User: Which surface of ribose-phosphate pyrophosphokinase from Alphaproteobacteria does this nanobody cover?

Target: MFDPIEVRELLIGAARAGNALTYSQMLRLLGYRFTRPKMRALCKVLDSIDQDGRVAGEPDLAVLVVRQSDGLPGQGWFVARSHLAETMKGTWPLDWEGADAKAYVKLHQEQAFEYWRER

Starting nanobody: DVQLVESGGGLVQAGGSLRLSCAASGFTFRVGEMYWGRQAPGKGREWVSGITVKYGTTAYASSVKGRFTISRDNAKNTLYLQMNNLKPEDTALYYCAKLVGYFRGFPLGEPLVYWGQGTQVTVSS

Folding the sequences together gives this model.
Amino acid sequence: MFDPIEVRELLIGAARAGNALTYSQMLRLLGYRFTRPKMRALCKVLDSIDQDGRVAGEPDLAVLVVRQSDGLPGQGWFVARSHLAETMKGTWPLDWEGADAKAYVKLHQEQAFEYWRER
Amino acid sequence: DVQLVESGGGLVQAGGSLRLSCAASGFTFRVGEMYWGRQAPGKGREWVSGITVKYGTTAYASSVKGRFTISRDNAKNTLYLQMNNLKPEDTALYYCAKLVGYFRGFPLGEPLVYWGQGTQVTVSS
């Protein structure tokens, strides 16, 4: 459905600019209006992009796509990181919202900004 | 191979201060992010603070914000945690961690997070 190359290029552009994008903004840039089926399809492509990025030694890019309401990734991003949370044995940011989730997400976004700013 | 070694823990009275160090080897402090976490007896691990390595952007759990300060010295490959106004609830094994990433369901033997062994901090009332 979505072209992973185009999605990745948009995310790298956002990372270079030091910006997050909302799900609606991403979908509009890809030629769609927001619907939940389209958002879910986008999230699957985001997950595959991050899987490929890890092989290449690149930071997480899906963390740059956020809800307009609170600036956080959707529940799917946090669920996909459940394995990481399990290895950390922590309860944060498993709430998927709130100040601790925001602080945790900020670090992941900043890692992407730092990586791509010079590339 | 990656190694993380924490130091600087100890026994301190409430209201006191400690400075923890995490010496890193086997990778460079050029990119990525590092964390301090802690684990109190009988509880799961808790994220405490993180820092981006290159530009030093910091973030803190709400339980420590305003009291703890994370920093790093990239030339020495060392991460620090300055802990002020310590409380009994800060008693825990403190460890540093390096996030390599989690992006695949089947990572090829690469760990998602490298951990230190930890240094004990005990805060008496």

Advisor: It covers the target's helical stretch from D100 to E118, which mixes hydrophobic and charged side chains, along with neighbouring helices and loops. Numbering is sequential along each chain, not an antibody scheme. All structures and binding changes here are computed, not measured.

User: What does E33I do in CDR1?

Advisor: Binder E33 rests against target L107 and hydrogen-bonds to H108. With isoleucine, predicted binding is greatly improved, and this becomes the working design. The pose shifts, and I33 meets target L107, H108 and Q111. A branched hydrocarbon probably suits this patch better than a carboxylate, which is costly to bury.

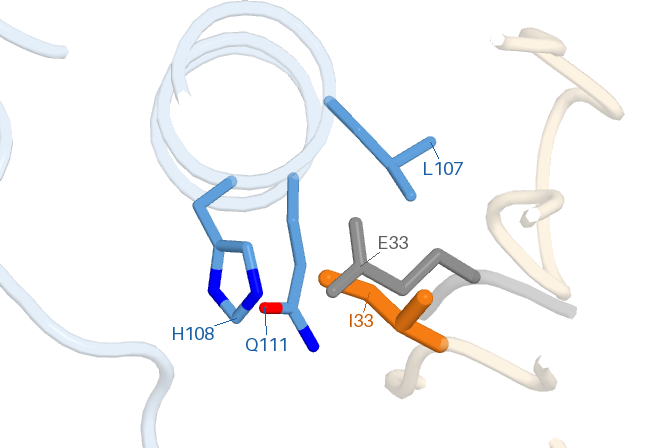
E33I is shown with the old side chain gray, the new one orange, and target L107, H108 and Q111 blue. Here and below, any dashes link polar atoms that lie close in one sampled model; the text goes by what most predictions agree on, which may be fewer bonds.

User: And F103G in CDR3?

Advisor: Binder F103 only grazes target R54. Predicted binding is unchanged, so the working design stays. Glycine also just brushes R54, suggesting that the ring adds little in this pose.

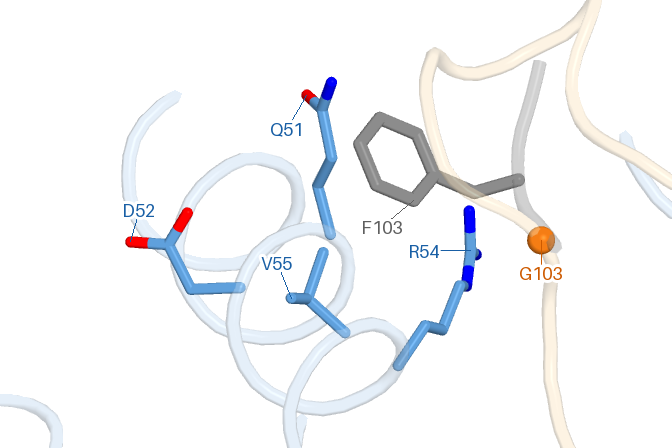
F103G is shown with target Q51, D52, R54 and V55.

User: What about T57V in CDR2?

Advisor: Binder T57 lies against target E110. The variant ranks about the same and is set aside. The similarly shaped valine keeps that contact, so the hydroxyl seems dispensable. Elsewhere, binder K54 gains a backbone hydrogen bond to target E114 and binder L108 meets target V55, without evident benefit.

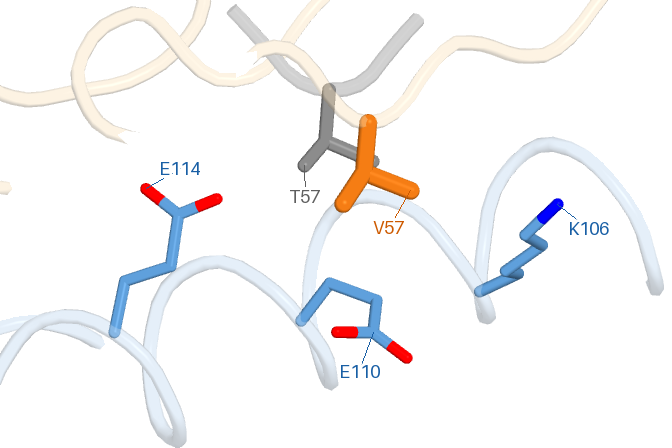
T57V is shown with target K106, E110 and E114.

User: How does G50M fare?

Advisor: Binder G50, in CDR2, lightly touches target L107. Methionine is predicted to impair binding severely and is dropped. No reliable pose emerges, so its contacts are unknown, though there may be no room for a long side chain.

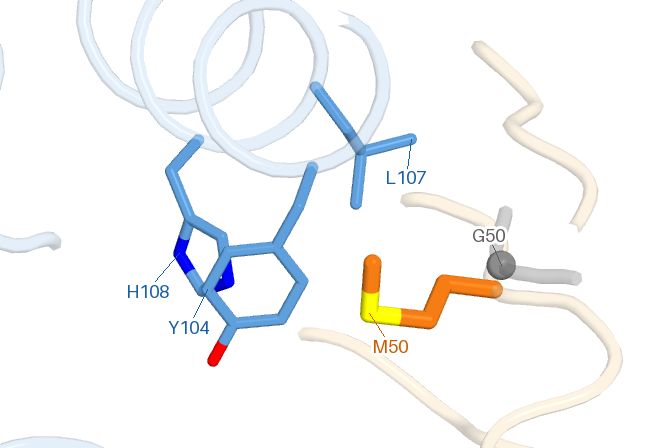
G50M is shown with target Y104, L107 and H108.

User: What happens with L99F in CDR3?

Advisor: Binder L99 leans on target L84. The replacement leaves predicted binding about level, and leucine stays. Phenylalanine merely skims target D60, R81 and H83, polar neighbours that probably offer the ring little.

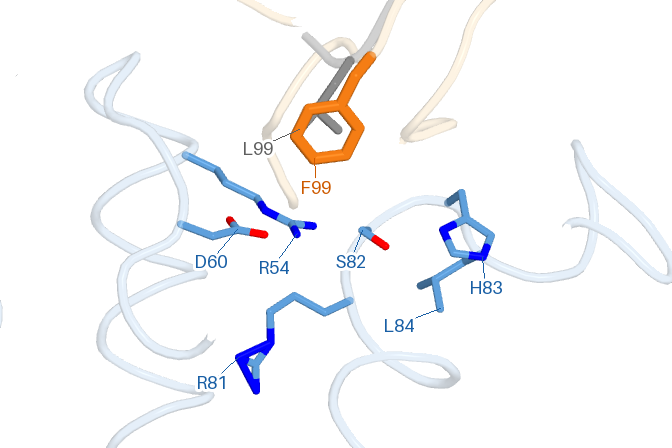
L99F is shown with target D60, R81, H83 and L84.

User: And Y55R together with F103G?

Advisor: Binder Y55, in CDR2, touches target E114, bonds to it through the backbone and hydrogen-bonds to E118, while binder F103 grazes target R54. The pair ranks about the same and is not kept. R55 preserves the E114 contacts and reaches target R117, whose like charge may offset any attraction to the glutamates. G103 brushes target R54 and G57.

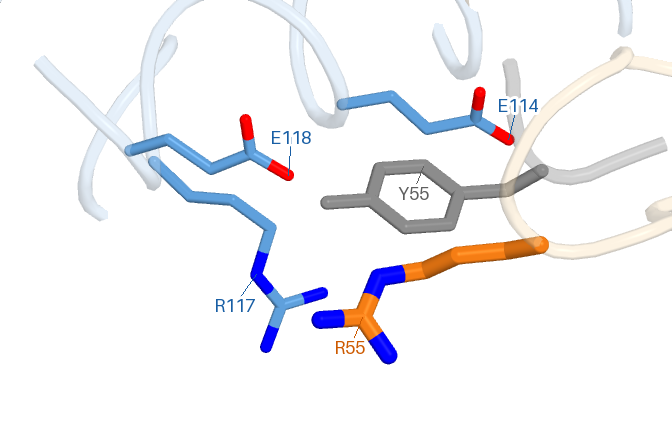
Y55R is shown with target E114, R117 and E118.

User: What about L99D with F106Y, both in CDR3?

Advisor: Binder L99 contacts target L84, and binder F106 contacts target V55. This trial ranks higher, and both replacements enter the working design. D99 forms a salt bridge with target R81, while Y106 scarcely reaches target R54. Binder W47 and Y102 gain packing against target L94 and Y115 respectively, and binder T58 gains a backbone hydrogen bond to target K106. Charge pairing is a plausible cause, but neither replacement is tested alone.

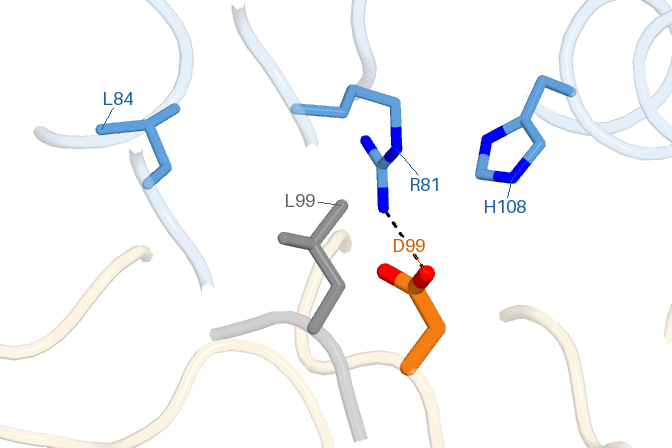
L99D is shown with target R81, L84 and H108.

User: What does T52Y do in CDR2?

Advisor: Binder T52 touches and hydrogen-bonds to target E114. Predicted binding is reduced, so threonine stays. Tyrosine lies against target Q111 and E114 without that bond, and binder T58 loses its bond to target K106. The ring may nudge CDR2 out of place.

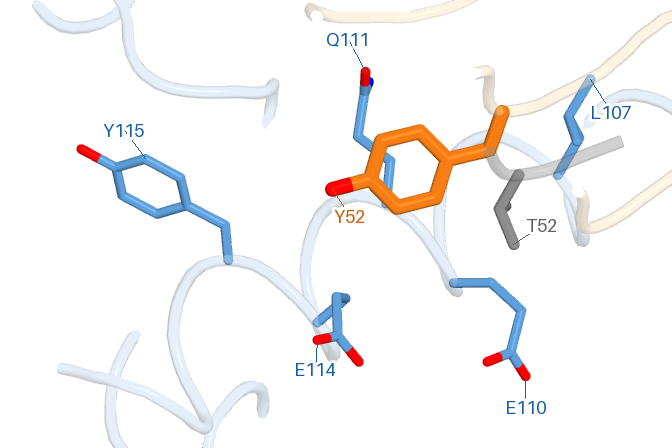
T52Y is shown with target L107, E110, Q111 and E114.

User: And T52W?

Advisor: This replaces the same threonine bonded to target E114. The variant ranks far lower and is discarded. Tryptophan touches target E110, Q111 and E114, but the binder loses the T58 bond, along with K54's salt bridge and Y55's hydrogen bond to target E118. A bigger ring probably displaces the loop further.

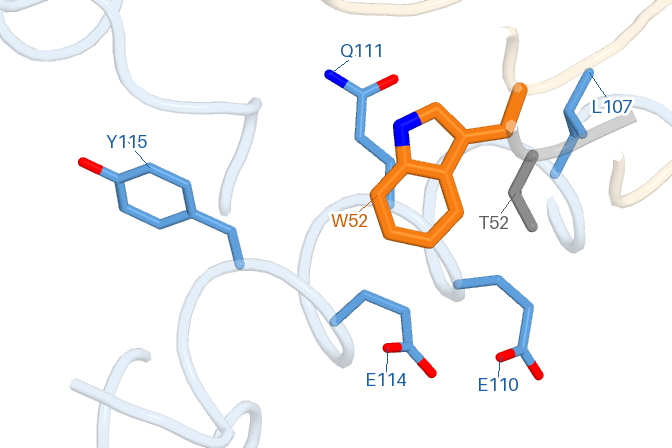
T52W is shown with target L107, E110, Q111 and E114.

User: How do T57K and A59V fare together?

Advisor: In CDR2, T57 meets target E110, and A59 sits on target A103 and L107. Predicted binding is unchanged, and neither is adopted. K57 touches E110 without a salt bridge, while V59 adds contact with target K106. Binder T58 loses its bond to that lysine, perhaps cancelling any gain.

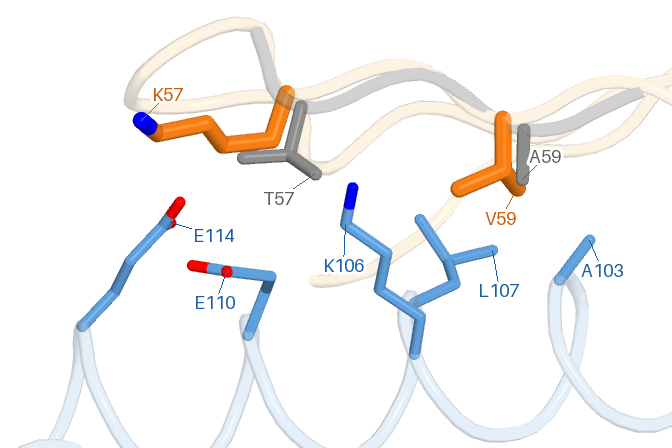
T57K and A59V are shown with target A103, K106, L107 and E110.

User: What about Y55W?

Advisor: Binder Y55 now rests against target E114 and R117 and hydrogen-bonds to E118. Tryptophan ranks about level, so tyrosine remains. W55 trades the E118 bond for contact with target F113 and a backbone hydrogen bond to E114, apparently an even exchange.

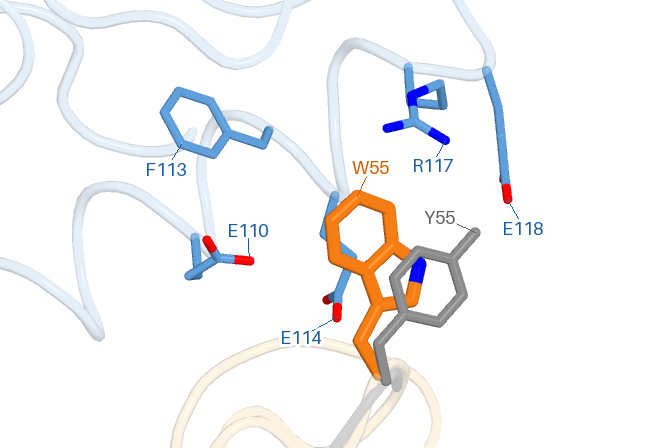
Y55W is shown with target F113, E114, R117 and E118.

User: And A59S?

Advisor: Binder A59 sits against target A103 and L107. Serine makes no appreciable difference to predicted binding and is not retained. It keeps both contacts and hydrogen-bonds to the A103 backbone, which may only repay the cost of taking its hydroxyl out of water.

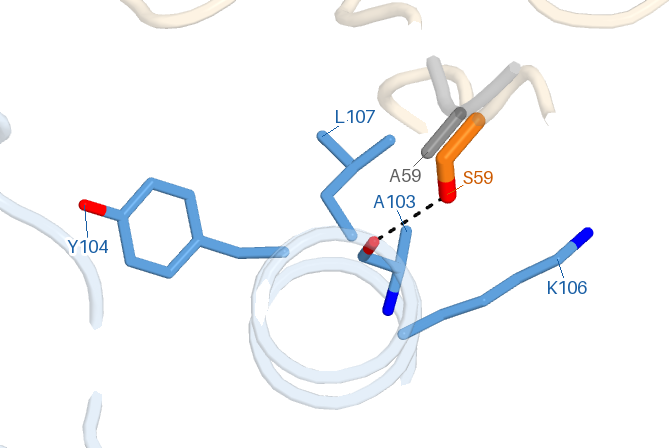
A59S is shown with target A103, Y104, K106 and L107.

User: What does F103G do in the present working design?

Advisor: Binder F103 now has no stable contact with the target. Glycine is predicted to improve binding and is carried forward. Its backbone hydrogen-bonds to that of target G57. Binder G32 gains a backbone bond to target Q111, and at target E114, binder K54 gains packing and binder Y102 a hydrogen bond as binder T52 lets go. Since this replacement is neutral before L99D and F106Y, glycine's flexibility may help only in the altered CDR3.

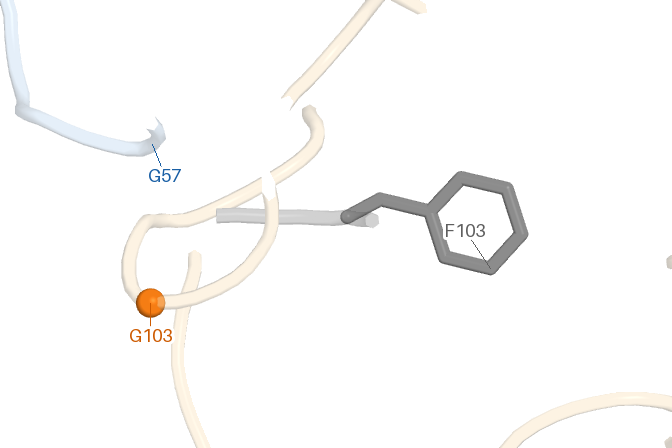
F103G is shown with target G57, the old binder laid onto the new pose.

User: What about Y55R with Y102L?

Advisor: Binder Y55 touches target E114. Binder Y102, in CDR3, lies among target E58, P59, Q111, E114 and Y115, hydrogen-bonding to E114. The pair ranks lower and is dropped. L102 keeps those neighbours except E114, while R55 gains a backbone bond to E114 but sits near positively charged target R117. Binder T52 shifts from target L107 back to E114, binder W115 reaches target K89, and the binder's recent G32 and K54 contacts vanish. Y55R's earlier neutral pairing hints that losing Y102 matters, but this trial cannot separate them.

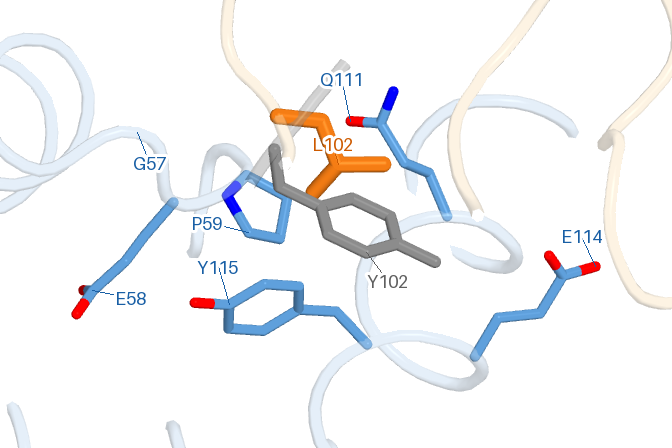
Y102L is shown with target E58, P59, Q111, E114 and Y115.

User: And L108V in CDR3?

Advisor: Binder L108 presses against target V55. Predicted binding is essentially unchanged, and leucine stays. The shorter valine hardly reaches V55, suggesting that this contact matters little.

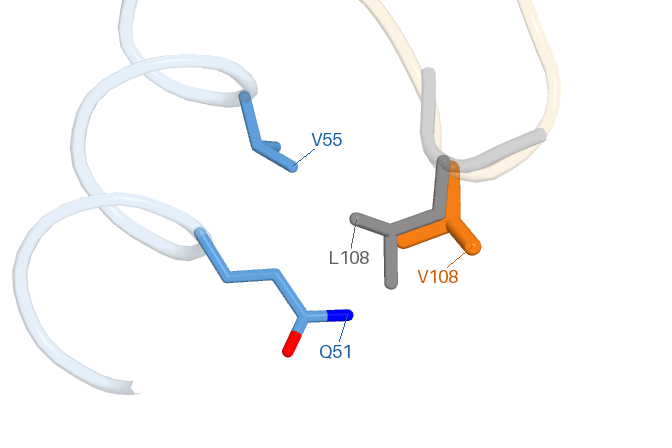
L108V is shown with target Q51 and V55.

User: Which design ranks highest overall?

Advisor: The one carrying E33I, L99D, F103G and F106Y ranks far higher than the start, with a confidently predicted interface.

Its sequence: DVQLVESGGGLVQAGGSLRLSCAASGFTFRVGIMYWGRQAPGKGREWVSGITVKYGTTAYASSVKGRFTISRDNAKNTLYLQMNNLKPEDTALYYCAKDVGYGRGYPLGEPLVYWGQGTQVTVSS

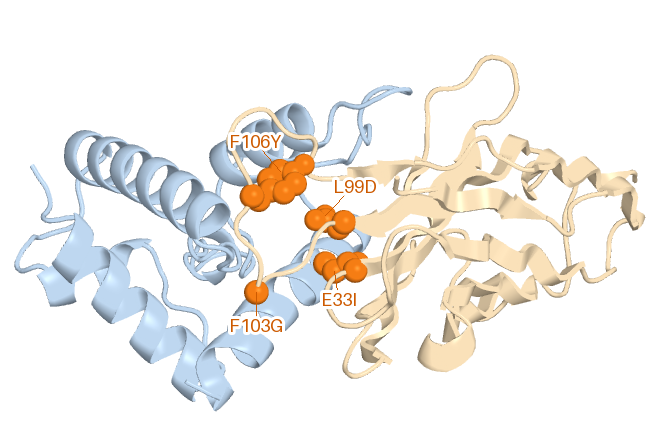
The final complex is shown with the target pale blue, the binder pale orange and side chains that differ from the start as orange spheres.

User: What does this target want from a binder?

Advisor: The predictions favor a hydrophobic side chain at binder position 33 against target L107 and H108, with the binder's aromatic Y35 and W47 covering target W92 and Y104. In CDR3, they favor aspartate at 99 facing target R81, tested only alongside tyrosine at 106, and in that setting glycine at 103 against target G57. Binder Y102 seems worth keeping for its broad packing and its bond to target E114.

Binder positions 55, 57, 59 and 108 tolerate some variation without predicted gain. What to avoid in the binder is glutamate at 33, methionine at 50 and large rings at 52, with the predictions favoring small residues at both CDR2 positions.